# Designing a minibinder against the RNA-binding protein KhpA

The starting design is a 79-residue minibinder that lays two helices against a mostly helical face of KhpA, an RNA-binding protein from an Acidobacteriota bacterium. Nothing here was measured in a lab: the structures and the effects on binding are all computational predictions.

The target sequence, which may be one domain of the protein: MSRSRDVVEVIAQTLADRADNVTVAERDGGDVTHIELSTAGHDLGRMIGRQGRTAAAIRTLAELAESDERRVSVDIVDTP

The starting design: MSKKEELEEKIEELLDAFEEILDQRPPDKRPAVLRLIAIALKLIVEALGSPVKKVIRRHAEKIAKKNPELAEVYLEVLS

The predicted pose of the binder on its target:
Amino acid sequence: MSRSRDVVEVIAQTLADRADNVTVAERDGGDVTHIELSTAGHDLGRMIGRQGRTAAAIRTLAELAESDERRVSVDIVDTP
Amino acid sequence: MSKKEELEEKIEELLDAFEEILDQRPPDKRPAVLRLIAIALKLIVEALGSPVKKVIRRHAEKIAKKNPELAEVYLEVLS
């Protein structure tokens, strides 16, 4: 598991009502590490934050935590 | 804005979000949230280094009277 995935997961678990409401998946896309953060609708708003500022922070921190300076794509989605 | 300034701004946004979440939790849930904040910040400091510590130190000083339990978590992360 990448450091970027771990950073996203621990932030999301902190923001969520329960850490168990959060799922973080990682997929290696070659030049891009793909991370998908899934959570329920109420917690989704907490991940986004006012004006999307929390989501922007999560994405920036994940990208900067990537050890290879590879691009990181973070998708923040509602759990079906 | 420089990369260091952007990182510091994003850390500030994250710390503000953590503080808001802690304030919204009932008292019996706060110890669990404080533990998660500590874990999150330790990992972020390991990943991103001294710019993160700078922001955490500033926030610890800012909140010391208002949220002494959170300030203590910040200081543990810095030590």

From the binder's first helix, Leu7, Ile11, Leu14, Phe18 and Ile21 cover a nonpolar strip that includes the target's Leu64, Leu61, Ile11 and Leu15. From its second helix, Leu36, Ala40, Leu43, Ile44, Ala47 and Leu48 run alongside, from the target's Thr14 past Val10 to Arg3, Leu64 and Ala65. Between the helices, the binder's Arg25 reaches a target loop at Ala16 and Asp17.

Each candidate makes one or more substitutions in the baseline, meaning the best design so far, and is compared with it.

1. Let's talk about K10A, A17G and Q24E, all in the binder's first helix. Lys10 rests on the target's Ala57 and Thr60, Ala17 grazes its Leu15 and Thr54, and Gln24 only brushes its Arg46. Together, the substitutions are predicted to help binding a great deal. Ala10 keeps the lysine's contacts and adds the target's Leu61, Gly17 just skims Leu15, and Glu24 forms a salt bridge with Arg46. The binder's Glu13 also settles against the target's Ala57, while Leu36 loses a backbone hydrogen bond to the target's Thr14. Smaller side chains may let the helix sit closer, and an acid suits a neighboring arginine, but no single substitution can take the credit. All three carry forward into the new baseline.

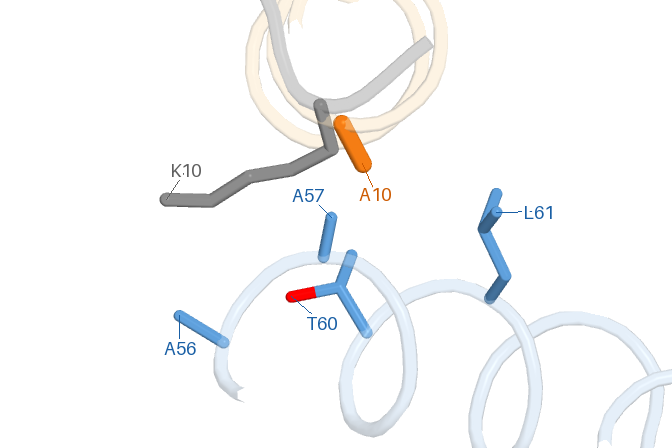
K10A beside the target's Ala57, Thr60 and Leu61, with the old side chain in gray, the new one in orange and target residues in blue. Dashes in these pictures mark polar contacts in a single prediction; the discussion ignores those that don't recur across predictions.

2. R25E reverses a charge in the binder's loop. Arg25 hydrogen-bonds to the backbone of the target's Ala16 and forms a salt bridge with its Asp17, though it also lies near the positive Arg46. Here is the call: predicted binding is down. Glu25 pairs with Arg46, but it loses the backbone hydrogen bond and puts a negative charge next to Asp17. The new salt bridge apparently cannot repay those costs, and the baseline keeps its arginine.

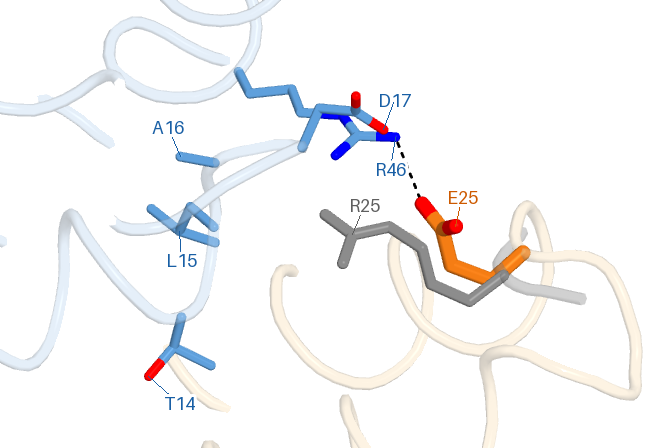
R25E with the target's Ala16, Asp17 and Arg46.

3. R25T replaces the same arginine, the binder's link to the target's Ala16 and Asp17, with a short, neutral side chain. Under this substitution, computed affinity for the target goes down sharply. Thr25 makes no lasting contact with the target. It probably fares so badly because it is too short to reach a partner, whereas glutamate at least finds Arg46. Removing the like-charge pairing with that target arginine is evidently not enough.

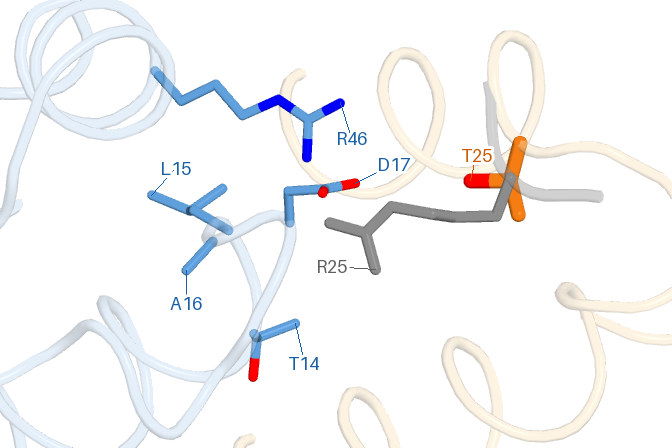
R25T near the target's Ala16, Asp17 and Arg46.

4. Let's talk about I11W, L36T and L48M. The binder's Ile11 sits against the target's Leu61, Leu36 against its Thr14, and Leu48 against its Leu64 and Ala65. This set is predicted to hurt binding badly. The model finds no reliable placement for the binder, so there are no new contacts to interpret. Tryptophan may be too bulky, threonine offers less nonpolar surface, and methionine is more flexible than leucine, but any of these could be responsible. None is kept.

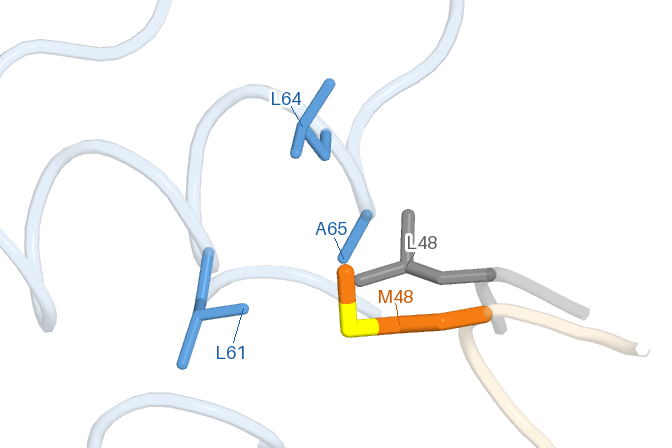
L48M with the target's Leu61, Leu64 and Ala65.

5. I21A trims a side chain on the binder's first helix, where isoleucine lies against the target's Leu15 and Arg46. The call for I21A is that predicted binding is flat. Ala21 still touches Leu15 but no longer reaches Arg46. Elsewhere, the binder's Phe18 picks up the target's Ile11, Leu36 regains its hydrogen bond to Thr14, and Arg25 loses its salt bridge to Asp17. These shifts may cancel, and the bulk of isoleucine seems dispensable. With no gain, the baseline stays.

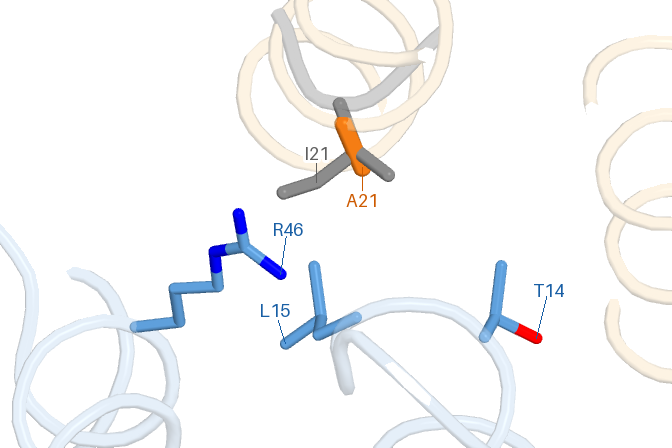
I21A beside the target's Thr14, Leu15 and Arg46.

6. This candidate combines E6K, L43G and L48I. The binder's Glu6 hardly meets the target's Thr60, Leu43 covers its Asp6 and Val7, and Leu48 covers its Leu64 and Ala65. Under these substitutions, modelled affinity drops steeply. Lys6 only skims Thr60 and Leu64, and Ile48 keeps the leucine's contacts while adding Leu61. Gly43, however, is left with just a faint touch on Val7. Glycine removes packing surface and tends to loosen a helix, making it the likeliest culprit, although it is not tested alone. The baseline is unchanged.

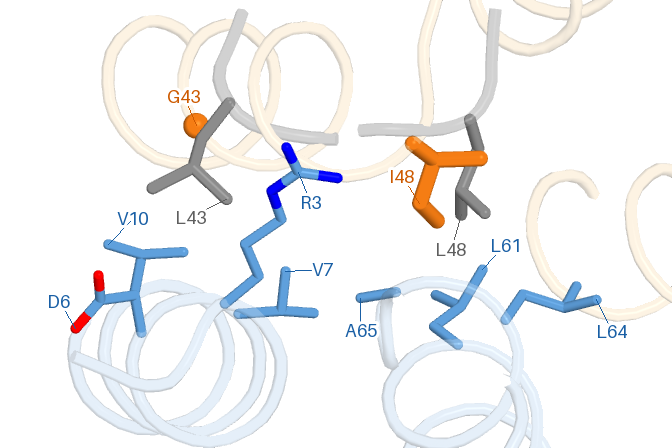
L48I and L43G with the target's Asp6, Val7, Leu61, Leu64 and Ala65.

7. Let's talk about A10V, which adds two methyl groups where the binder's Ala10 nestles against the target's Ala57, Thr60 and Leu61. It is expected to hurt binding severely. No dependable bound arrangement emerges. Valine branches right beside the backbone, so it may crowd a spot where the helices approach closely. The original lysine is longer, but it is unbranched and can bend away, which suggests that shape matters here as well as size. Alanine stays.

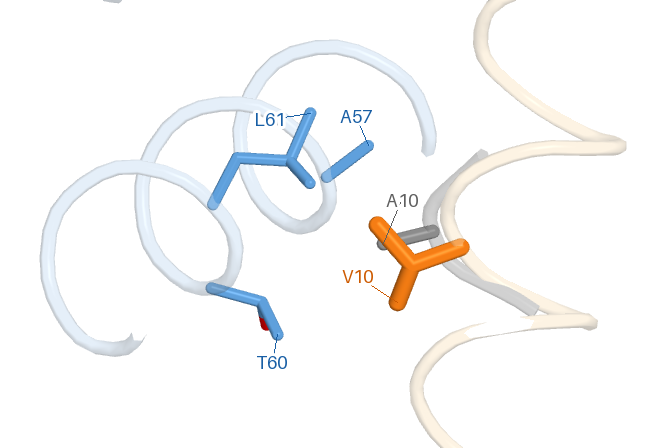
A10V against the target's Ala57, Thr60 and Leu61.

8. R25K keeps the positive charge with which the binder's Arg25 engages the target's Asp17, next to its hydrogen bond to Ala16. Here is the call for R25K: computed binding is down. Lys25 preserves the salt bridge and remains near the target's Arg46, but the backbone hydrogen bond is gone. Arginine's broad guanidinium group can serve several partners at once, which may explain why charge alone falls short in this baseline. Arg25 is retained.

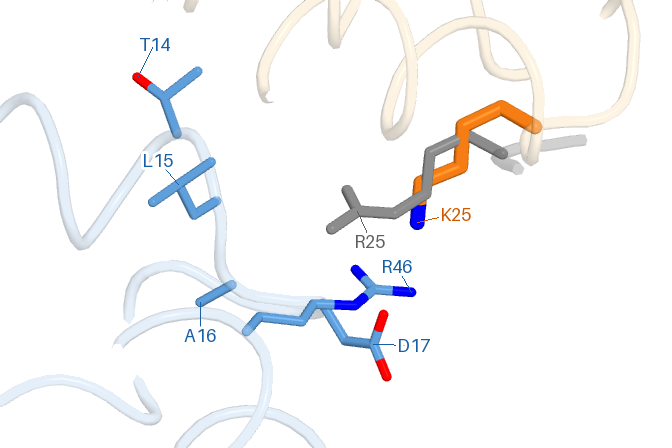
R25K with the target's Ala16, Asp17 and Arg46.

9. E6P, E24N and A47V arrive together. The binder's Glu6 grazes the target's Thr60, Glu24 pairs with its Arg46, and Ala47 rests on its Arg3. Under this trio, predicted affinity holds steady. Pro6 still grazes Thr60, Asn24 has no consistent partner, and Val47 extends its packing to the target's Val7 and Ala65. The binder's Arg25 also loses its salt bridge to Asp17. Extra nonpolar contact may offset the lost charge pairs, or those pairs may contribute little. Proline is probably tolerated because it falls near the start of the helix. Nothing carries forward.

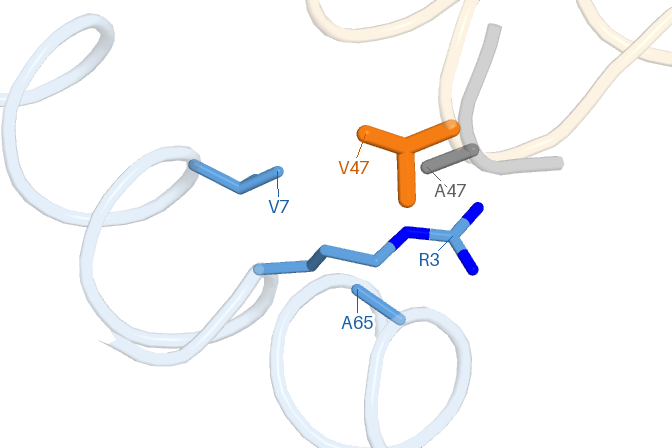
A47V among the target's Arg3, Val7 and Ala65.

10. Let's talk about E13D, which shortens an acidic side chain on the binder's first helix. Glu13 lies against the target's Arg53 and Ala57. The substitution is predicted to help binding. Asp13 stays on Arg53 but lets go of Ala57, and the binder's Leu36 recovers its backbone hydrogen bond to the target's Thr14. That bond also returns in candidates that fare worse, so the contacts do not really explain the gain. A shorter acid may simply fit better while staying near a positive residue. Asp13 joins the baseline.

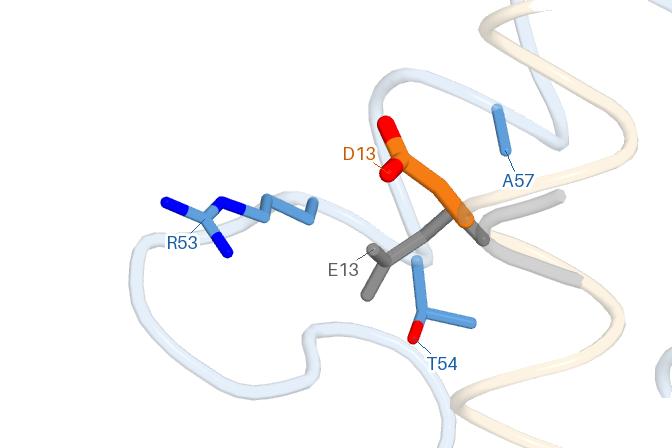
E13D beside the target's Arg53, Thr54 and Ala57.

11. L7I swaps the binder's Leu7, which leans on the target's Leu64, for its isomer. The call this time is that modelled binding is flat. Ile7 meets the same leucine, although a backbone hydrogen bond that the baseline now makes between the binder's Ala47 and the target's Arg3 drops out. This spot seems content with either branching pattern, and the baseline keeps leucine.

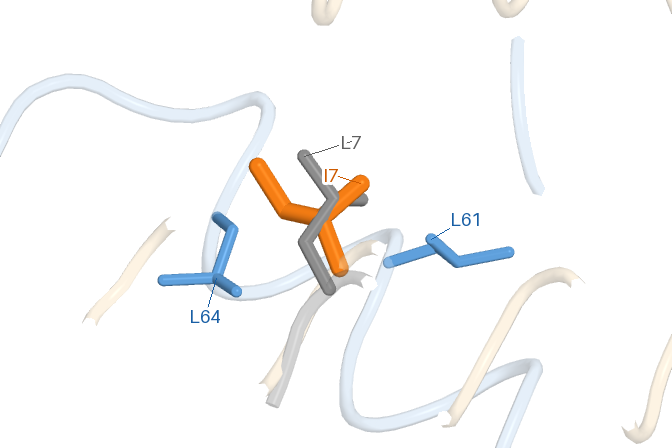
L7I with the target's Leu61 and Leu64.

12. I44V removes one carbon from the binder's second helix, where Ile44 presses on the target's Ile11. Under I44V, affinity is expected to hold steady. Val44 makes only glancing contact with the target's Val7 and Ile11. The binder's Leu14 and Phe18 also cover that isoleucine in the baseline, which may be why a small trim costs so little. Ile44 remains.

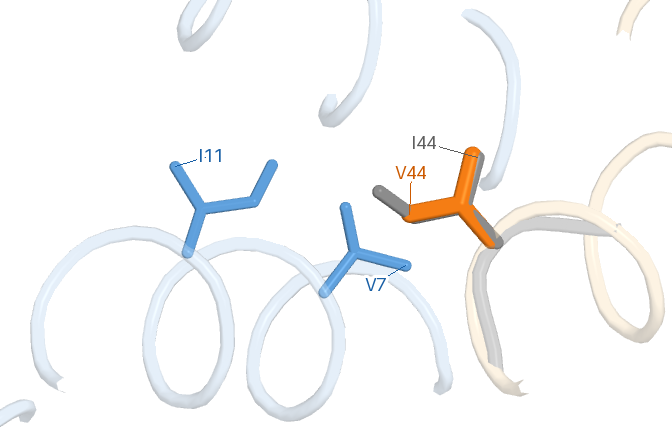
I44V near the target's Val7 and Ile11.

13. Let's talk about I11E, L36V and A47K. The binder's Ile11 contacts the target's Leu61, while Leu36 and Ala47 sit against its Thr14 and Arg3 respectively, each adding a backbone hydrogen bond. The combination is predicted to do heavy damage to binding, and the model cannot place the binder with confidence. Glutamate would bring a charge onto a nonpolar patch, lysine would face a positive arginine, and valine is less suited to a helix than leucine. Each is a plausible cause, and all three are dropped.

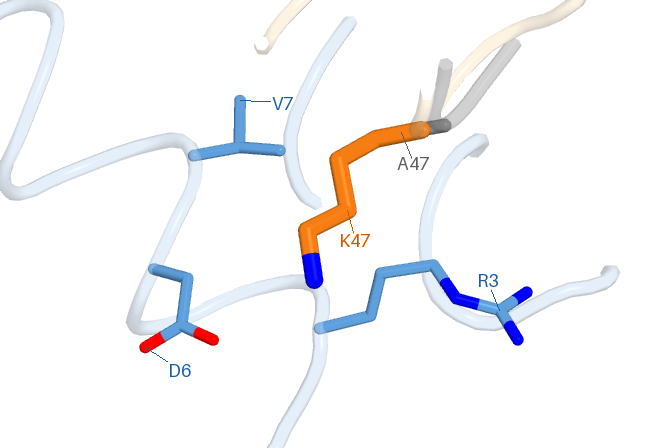
A47K with the target's Arg3, Asp6 and Val7.

14. This candidate makes A10M, I21L and L48R. The binder's Ala10 fits against the target's Ala57, Thr60 and Leu61, Ile21 against its Leu15 and Arg46, and Leu48 against its Leu61, Leu64 and Ala65. Here is the call: predicted binding is far down. Again there is no trustworthy model of the complex. Methionine may overfill the space at position 10, and arginine would push a charge into a hydrophobic cluster. I21L looks milder, since that position accepts alanine, but the effects cannot be separated. The baseline stands.

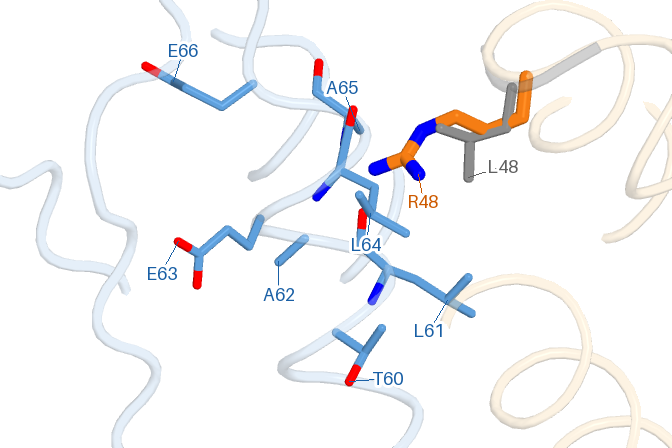
L48R, with the variant laid onto the earlier design's pose, near the target's Leu61, Leu64 and Ala65.

15. I11V, R25K and A47S touch three separate patches. The binder's Ile11 meets the target's Leu61, and Ala47 touches and hydrogen-bonds to its Arg3. In this baseline, Arg25 bonds to the backbone of the target's Leu15 and Ala16, without the Asp17 salt bridge. Under these substitutions, computed affinity holds steady. Val11 draws back from Leu61, but the binder's Leu14 now reaches it. Lys25 trades the backbone bonds for a salt bridge to Asp17, and Ser47 stays on Arg3 without the hydrogen bond. Lysine's earlier cost may depend on its surroundings or be masked by the other substitutions. None is adopted.

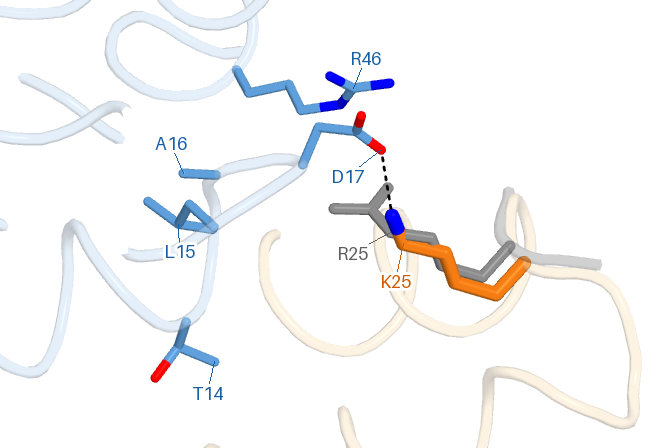
R25K beside the target's Leu15, Ala16, Asp17 and Arg46.

16. Let's talk about K3F, L36V and A47S. The binder's Lys3 just brushes the target's Leu64, while Leu36 and Ala47 hold its Thr14 and Arg3 through packing and backbone hydrogen bonds. This set is predicted to hurt binding greatly. Phe3 gains real contact with Leu64, and Val36 and Ser47 keep their partners, but both hydrogen bonds disappear. The binder's Arg25 also loses its bond to the target's Leu15, and Leu43 comes off Val7, though Leu14 gains Leu61. Because A47S is tolerated in candidate 15, suspicion falls on K3F or L36V, either of which might shift how the binder sits. The baseline is kept.

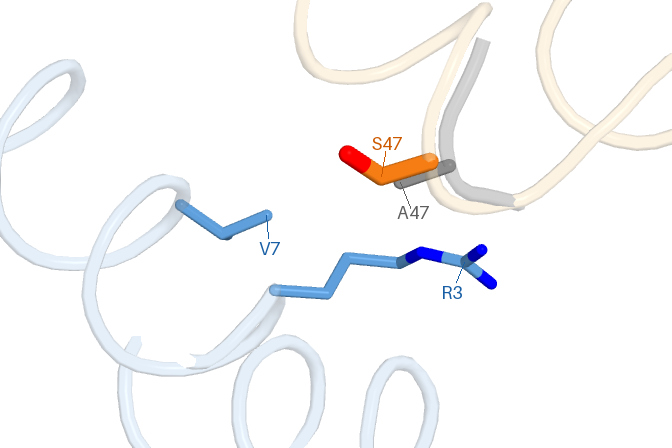
A47S with the target's Arg3 and Val7.

The best design overall is candidate 10, which carries K10A, E13D, A17G and Q24E. It is predicted to bind far better than the starting design, with a confidently modelled interface.

Its sequence: MSKKEELEEAIEDLLDGFEEILDERPPDKRPAVLRLIAIALKLIVEALGSPVKKVIRRHAEKIAKKNPELAEVYLEVLS

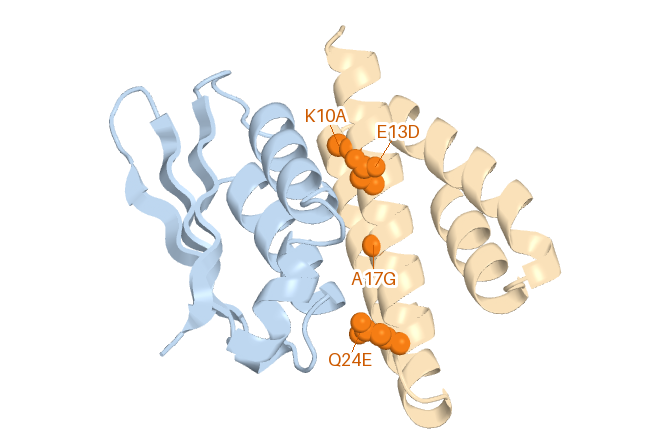
The whole final complex, with the target in pale blue, the binder in pale orange and the side chains that differ from the start as orange spheres.

So what does KhpA want? The predictions favor a continuous nonpolar surface, with the binder's Leu7, Ile11 and Leu48 on the target's Leu61 and Leu64, and its Leu14, Phe18 and Ile44 around the target's Ile11. Modest aliphatic swaps are tolerated at binder positions 7, 11, 21, 44 and 47. Leucine is the safest choice at 36, 43 and 48, since every candidate that replaces one fares much worse, though always alongside other substitutions.

Around that core, the predictions favor alanine at binder position 10, aspartate at 13 beside the target's Arg53, and arginine at 25 to hydrogen-bond to the target's loop. The binder's Glu20 and Glu24 pair with the target's Arg50 and Arg46, although their individual worth is untested, as is that of Gly17. The clearest things to avoid are valine at 10 and a short or acidic side chain at 25. With less certainty, the predictions also argue against glycine at 43 and against charges or very bulky groups in the nonpolar core.